This site on a SnoaL-like domain-containing protein from the PVC group poses a problem of mixed chemistry. Acidic and basic side chains lie among aromatic rings, aliphatic groups and exposed backbone, spread over strands, loops and a helix. A binder has to cover the nonpolar surface while leaving the charged groups either paired or wet. Every structure and every effect on binding described here was inferred by computation, and none was observed experimentally.

Target sequence: MTAQLPSTAAAFLRTVNEHAPAGFITLFTEDAVVDDAGREIRGREAIREWAAHDIFAANVTFEVHNVSGTDGDATITTRVDGTFDRTGLPDPLIMTFRVVGERGKVSGLTCRLPG

Starting binder sequence: MSKEERRRELFLILAMQDFLYRQRMLRLDQLERILREMGGELSEEEREEIIKDYRYHYDYIEDMKEIEKEIMKELGQ

Co-folded model of the target and the binder:
Amino acid sequence: MTAQLPSTAAAFLRTVNEHAPAGFITLFTEDAVVDDAGREIRGREAIREWAAHDIFAANVTFEVHNVSGTDGDATITTRVDGTFDRTGLPDPLIMTFRVVGERGKVSGLTCRLPG
Amino acid sequence: MSKEERRRELFLILAMQDFLYRQRMLRLDQLERILREMGGELSEEEREEIIKDYRYHYDYIEDMKEIEKEIMKELGQ
Repeated sequence: MTAQLPSTAAAFLRTVNEHAPAGFITLFTEDAVVDDAGREIRGREAIREWAAHDIFAANVTFEVHNVSGTDGDATITTRVDGTFDRTGLPDPLIMTFRVVGERGKVSGLTCRLPG
Repeated sequence: MSKEERRRELFLILAMQDFLYRQRMLRLDQLERILREMGGELSEEEREEIIKDYRYHYDYIEDMKEIEKEIMKELGQ
């Protein structure tokens, strides 16, 4: 492996795959921003609500295909599975997550379909 | 970012938004059915949770409409 997986990216993956919403929200700074397909979700309270509905209620899991970037700015390419309705989605569903952070916390998370 | 790359990104966001929109509409329909069919059997707490869940998804849809409008403006439509 040419680069070590940044600890914030690793924690993001682990908390989702282990279905750990309490652990998940502790990853974020108080003023963190999630950008989900152009929708900005600002602050830890809003992010908790977003994750509860869009990650954990849908039983999302990741099968990581690639991680690139540096400490503080990593991009994860991963297969996404879950119990959400898949009508009209690509099969498999591949997404990218850009995890921006500092001092062991996530300050930004950007969710996209791969280009 | 080139103009072509930005345009491609915006179309990918629109495609993702279509999926997210569909998920919210399905959930709203489900919640409406529960309230209509089981409303008299729900505790006050259960009813409050359903209304909160409904509001979350409804607000999400409204946000997406504004984002779509902004994207279409940037694309020149």

The 77-residue minibinder met the target with two helices. Helix 1 ran past the target's A37, M95 and R112 and reached the loop holding F84 and D85. Helix 2 lay against the target's R39 and its helical residues E49, W50, H53 and D54. Each design was made from the running best and compared with it. Changes always refer to binder residues.

The first design combined L12A and M25Q, both in helix 1, and ranked worse. L12 had rested against the target's G115, which the shorter alanine no longer held, while position 25 had no lasting target contact in either form. Lost nonpolar coverage was a plausible cause, although the glutamine could have affected the binder itself.

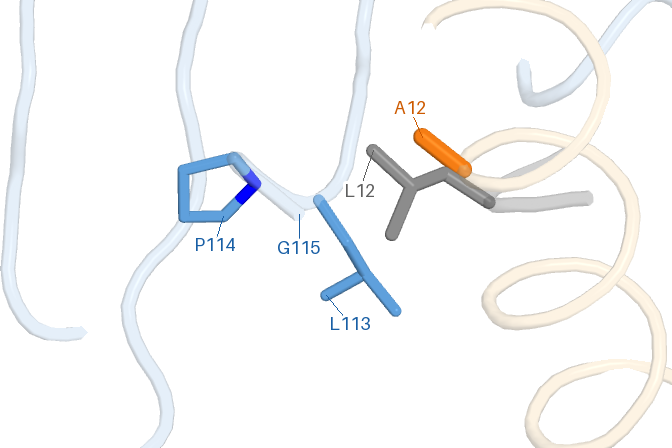
L12A beside the target's L113, P114 and G115, with the old side chain gray, the new one orange and target residues blue, as in all the close-ups. These views use one predicted model apiece and draw its polar contacts as dashes; a bond that most other predictions lack is treated as absent in the text.

With R22K in helix 1 and Y56V in helix 2, predicted binding was reduced. R22 had formed a salt bridge with the target's D85, and Y56 had lain across its E49, W50 and H53 while hydrogen bonding to D54. The variant could not be placed reliably. Lysine kept the charge, whereas valine gave up both ring and hydroxyl, making Y56V the likelier culprit.

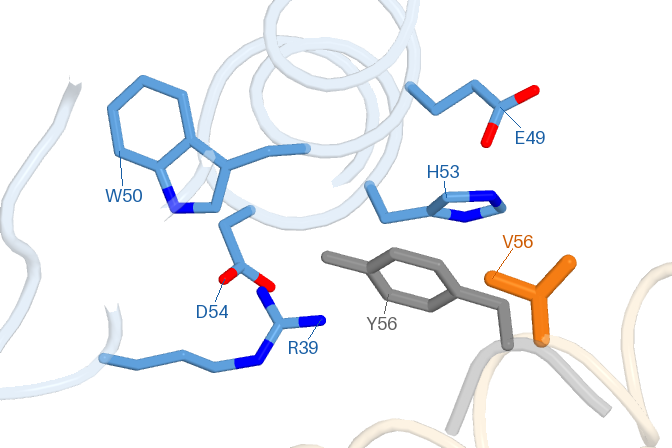
Y56V with the target's R39, E49, W50, H53 and D54.

M16L and L26K, both in helix 1, improved the modelled interface and were carried forward. Leucine at 16 kept methionine's contacts with the target's A37, M95, R112 and L113 but lost C111. At 26, lysine still lay against the target's D85 and added a salt bridge. Giving that carboxylate a positive partner was an attractive explanation, though neither change was tested alone.

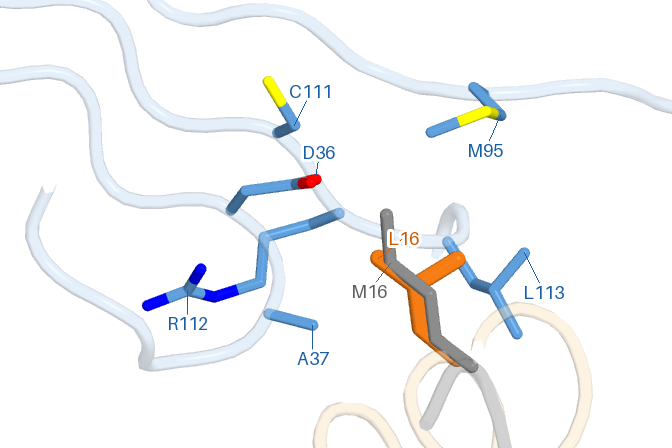
M16L among the target's D36, A37, M95, C111, R112 and L113.

E49A, in the binder's helix 2, left predicted binding essentially unchanged and was not kept. Neither glutamate nor alanine engaged the target persistently, so this charge appeared to matter little to the interface.

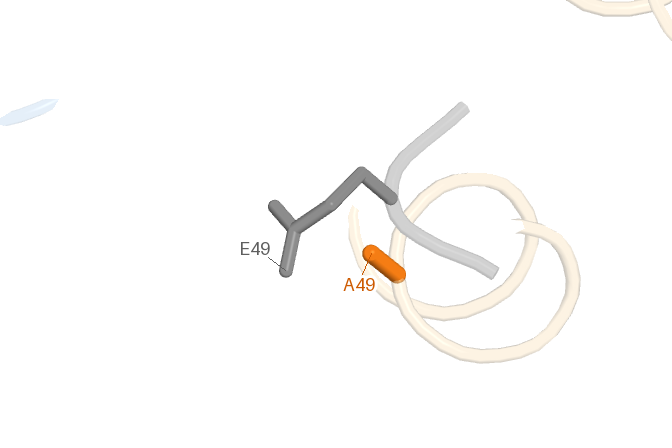
The binder's E49A, with no target residue near enough to draw.

Changing both helix 2 tyrosines, as Y56F and Y60L, gave a design that ranked far worse. Phenylalanine removed the hydroxyl that Y56 had offered the target's D54. Leucine replaced a residue that had hydrogen bonded to the target's D36 and leaned on R39. No dependable binding arrangement emerged, and the two losses could not be separated.

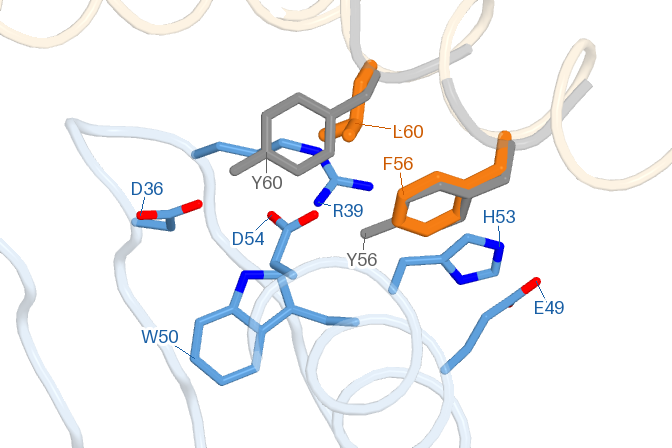
Y56F and Y60L with the target's D36, R39, E49, W50, H53 and D54.

Q23M in helix 1 together with Y56N in helix 2 was expected to hurt greatly. Methionine touched the target's F84, but gave up glutamine's contact with D85 and its hydrogen bond to that residue's backbone. Asparagine only grazed the target's E49 and H53, leaving W50 and D54 behind. The new nonpolar contact apparently could not pay for weakening two separate parts of the interface.

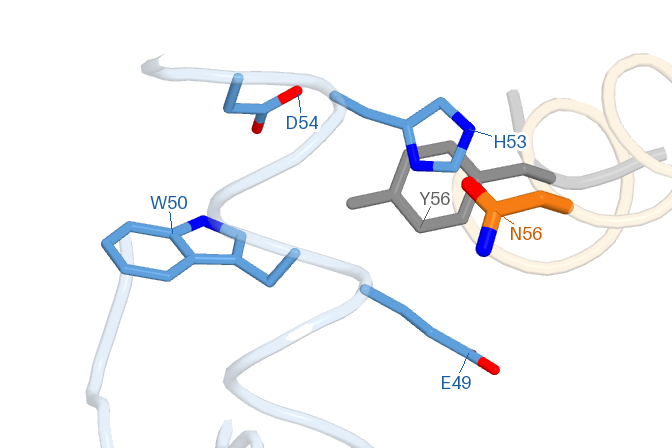
Y56N facing the target's E49, W50, H53 and D54.

On its own, Y56I ranked worse. Isoleucine merely brushed the target's E49 and H53 and could not hydrogen bond to D54. The binder's Y60 also lost its bond to the target's D36, although R22 gained one to the backbone of the target's T87. This isolated change suggested that hydrophobicity was not enough at 56, where tyrosine supplied reach, a flat face and a polar tip.

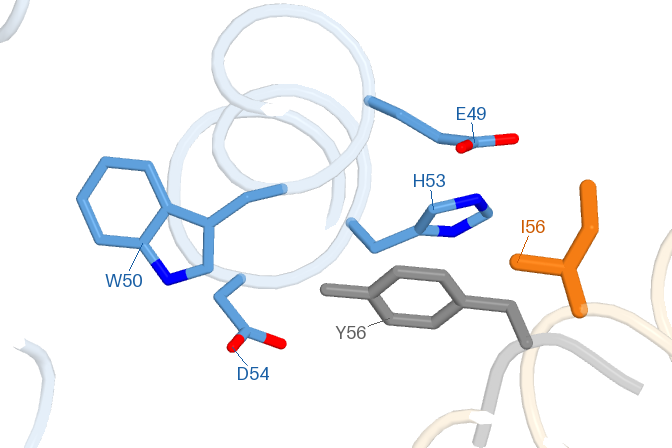
Y56I next to the target's E49, W50, H53 and D54.

A design carrying I13H in helix 1 and D63Q in helix 2 was expected to be a much weaker binder. I13 had sat against the target's A37 and R112, and D63 had formed a salt bridge with its R39. The variant's position on the target was uncertain. Putting a polar ring in an aliphatic contact and removing a complementary charge could each have contributed.

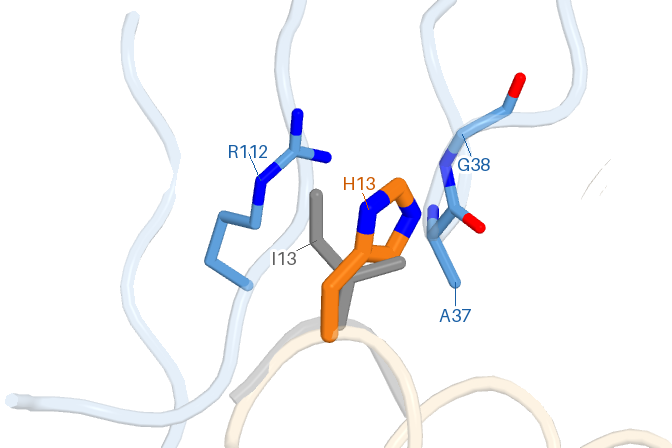
I13H, laid onto the earlier design's pose, with the target's A37, G38 and R112.

After L20R and Q23Y in helix 1, the modelled interface deteriorated sharply. Leucine had only skimmed the target's D36 and A37, and arginine hydrogen bonded to the backbone of both. Tyrosine, like methionine before it, traded the D85 contacts for the target's F84. Despite small gains at the binder's R22 and Y56, I13 and L16 both lost the target's R112, and L16 also lost A37. The bulkier pair may have levered helix 1 out of its seat.

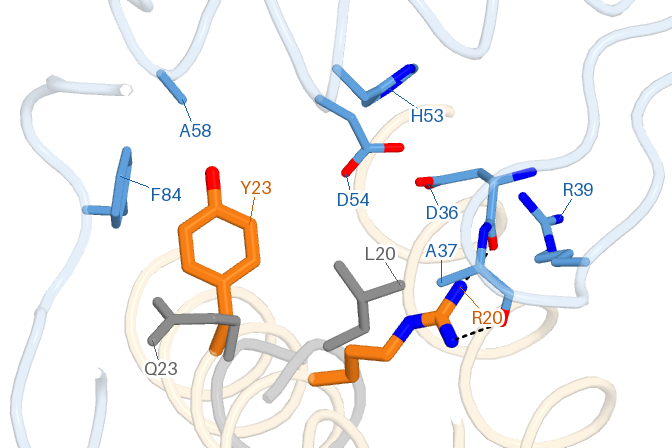
Q23Y and L20R with target residues including D36, A37, R39, D54 and F84.

Predicted binding was reduced by Y60F and I67Y in helix 2. Phenylalanine stayed against the target's R39 but could not hydrogen bond to D36. Tyrosine at 67 kept isoleucine's contacts with the target's G38 and R39 and added a bond to the E40 backbone, while the binder's Q17 gained contact with A37. Retaining a ring at 60 without its polar partner may have been costly, but the extra bulk at 67 was an equally open possibility.

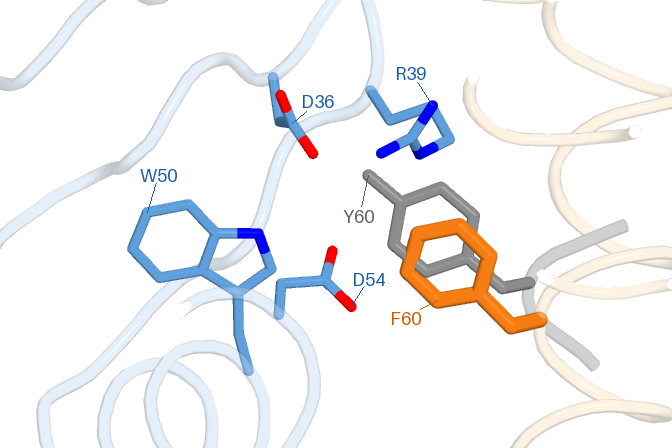
Y60F near the target's D36, R39, W50 and D54.

The single change Y60S ranked better, and this design became the running best. Serine gave up the bond to the target's D36 and hydrogen bonded to R39 instead. The binder's Y56 gained its own bond to R39 and additional contact with D54, although the binder's R24 now lay near the like charge of R39. Removing the ring may have let R39 and Y56 settle together. The D36 bond was evidently dispensable, so its loss alone was a poor explanation for the earlier results at 60.

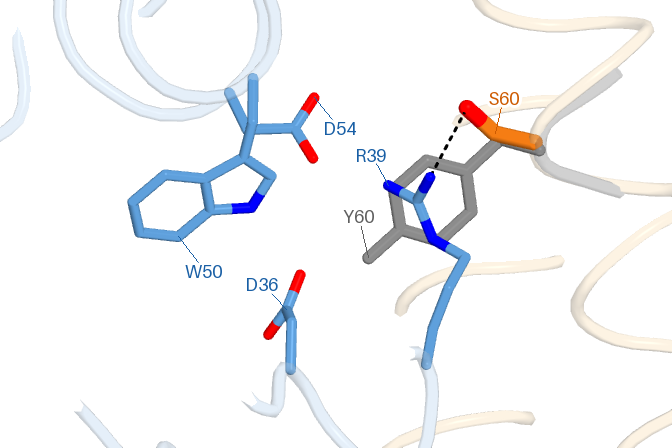
Y60S with the target's D36, R39, W50 and D54.

E9P with L20I, both in helix 1, ranked far worse. E9 had formed a salt bridge with the target's R112, while L20 had made only marginal contact with D36 and A37. No trustworthy model of the complex was obtained. Proline both removed the charge and deprived the helix of a backbone hydrogen bond donor, so it was the stronger suspect.

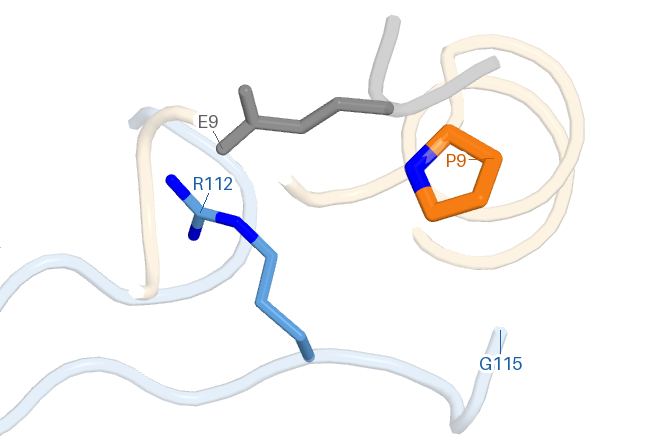
E9P, overlaid on the earlier design's pose, beside the target's R112 and G115.

The helix 1 pair L12M and I13T was expected to hurt. Methionine settled against the target's L113, where leucine had by now only grazed the stretch from L113 to G115. Threonine kept A37 but lost the target's R112. Its smaller, more polar side chain probably covered this surface less well than isoleucine, though the methionine could not be cleared.

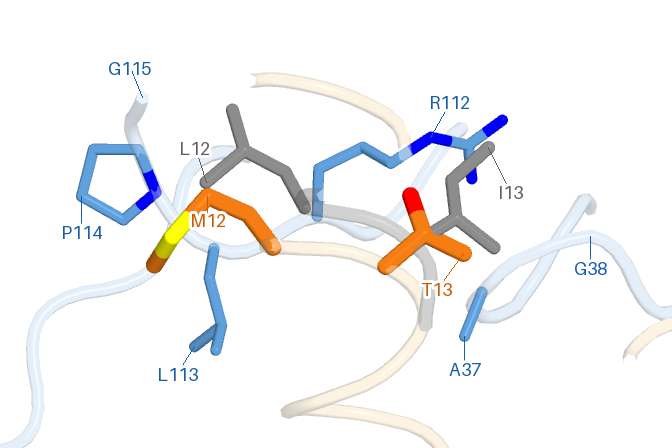
I13T and L12M with the target's A37, G38 and R112 through G115.

When L20I returned with I67E in helix 2, predicted binding was reduced. Position 20 remained just within reach of the target's D36 and A37. Glutamate kept the target's G38 but lost R39 and formed no salt bridge with it, while the binder's Q17 gained contact with A37. Position 67 seemed to serve by covering surface, and a nearby arginine did not guarantee an ion pair.

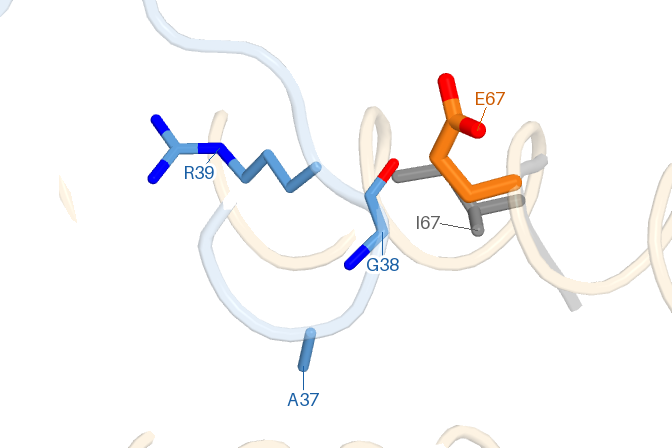
I67E alongside the target's A37, G38 and R39.

D53S and Y56N, in helix 2, produced what was expected to be a far weaker binder. The binder's D53 had only lightly touched the target's H53, but Y56 had been hydrogen bonding to R39 and D54 and covering E49, W50 and H53. The variant had no well-defined placement. Losing the tyrosine was the likely cause, in keeping with every other replacement at 56.

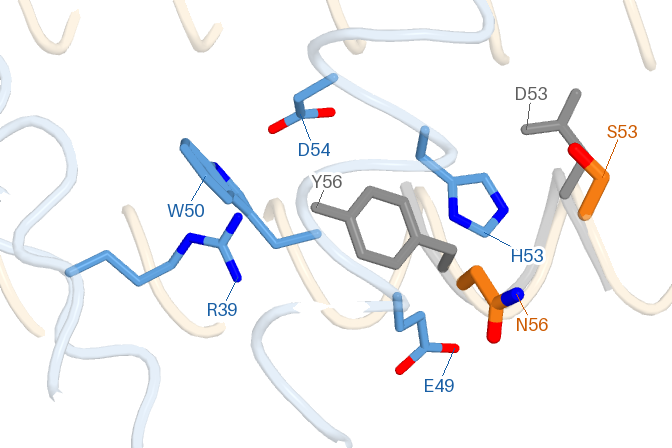
Y56N and D53S, laid onto the earlier design's pose, with the target's R39, E49, W50, H53 and D54.

With K26E in helix 1 and K52R in helix 2, the modelled interface deteriorated. The salt bridge to the target's D85 gave way to two carboxylates close together, while position 52 stayed clear of the target. Charge repulsion at 26 was the simplest reading.

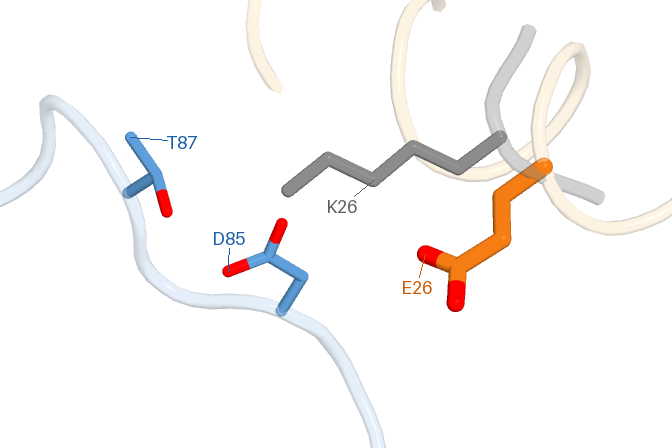
K26E near the target's D85 and T87.

E9W and K26T ranked far worse. These changes removed salt bridges at opposite ends of helix 1, to the target's R112 and D85 respectively, and the variant could not be located on the target with confidence. The starting design had managed without a charge at 26, which hinted that the bulky, neutral tryptophan bore part of the cost.

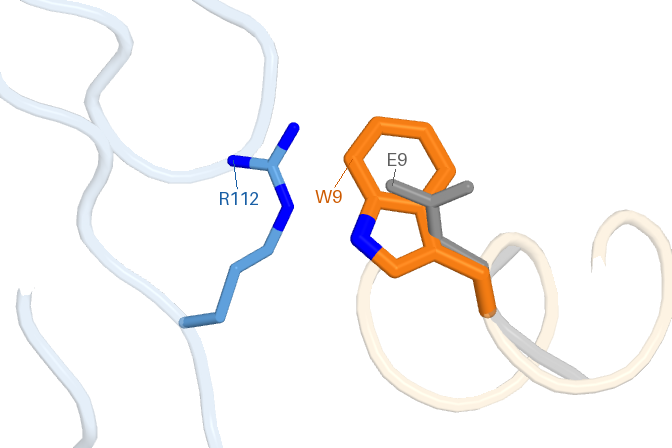
E9W, overlaid on the earlier design's pose, with the target's R112.

L16F in helix 1 and S60R in helix 2 improved predicted binding, and both were carried forward. Phenylalanine kept leucine's contacts and regained the target's C111, plausibly filling this largely nonpolar patch more completely. Arginine exchanged serine's hydrogen bond for contact with the target's R39, despite their like charges. Elsewhere the binder's L12, Q17 and D53 gained contact with the target's G115, A37 and H53 respectively, and R24 was no longer close to R39. Arginines can stack, but the contacts did not establish whether R60 helped or was merely tolerated.

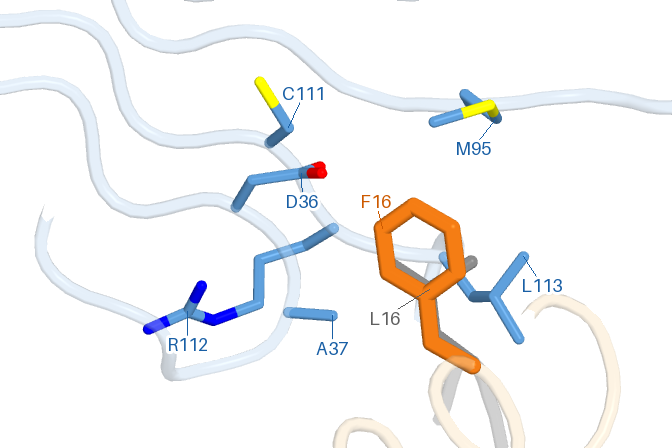
L16F among the target's D36, A37, M95, C111, R112 and L113.

A15I, in helix 1, ranked about the same and was not adopted. Isoleucine firmed up alanine's faint contact with the target's L113, but the binder's L12 lost G115. The gain and loss may have cancelled.

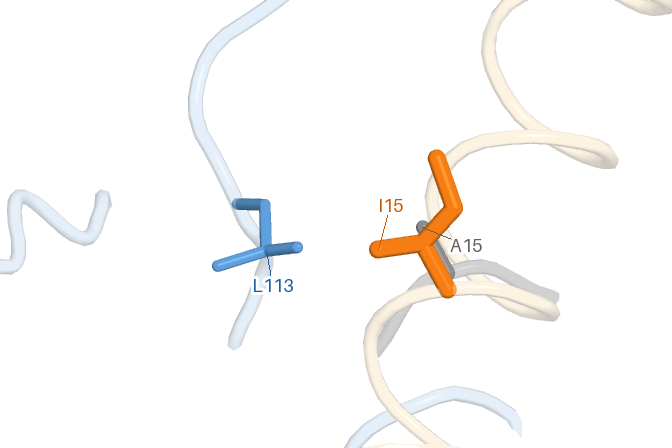
A15I next to the target's L113.

The best design overall was the one produced by L16F and S60R. It differed from the start by M16F, L26K and Y60R, ranked far better, and had a confidently predicted interface.

Final binder sequence: MSKEERRRELFLILAFQDFLYRQRMKRLDQLERILREMGGELSEEEREEIIKDYRYHYDRIEDMKEIEKEIMKELGQ

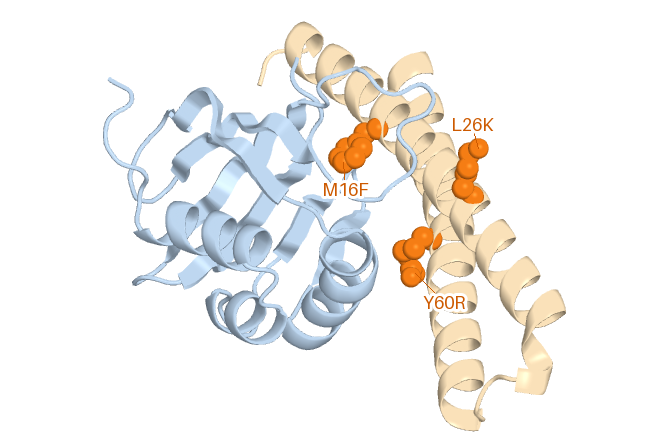
The final complex, with the target pale blue, the binder pale orange and the side chains that differ from the start shown as orange spheres.

On helix 1, the predictions favored a large nonpolar side chain at 16, with phenylalanine in the best design covering the target's A37, M95, C111, R112 and L113, supported by L12 and I13. They also favored complementary charges, with the binder's E9 facing the target's R112 and K26 facing D85, and glutamine at 23 to bond with the D85 backbone. The binder's Q17 bond to the A37 backbone, F19 contact with L89 and R24 salt bridge to D54 were present but never tested directly.

On helix 2, the clearest preference was tyrosine at 56, with its ring over the target's helix and its hydroxyl available to D54 and R39. The predictions favored the polar serine or arginine at 60, with only serine tested alone, and retaining D63 and the aliphatic I67 beside the target's R39.

They disfavored replacing Y56, an acid at 26, proline or tryptophan at 9, polar residues at 13, and added bulk at 20 and 23, although most of that evidence came from paired changes. Above all, the predictions favored changes that preserved the neighboring contacts, since a new hydrogen bond or nonpolar contact often came with a loss elsewhere.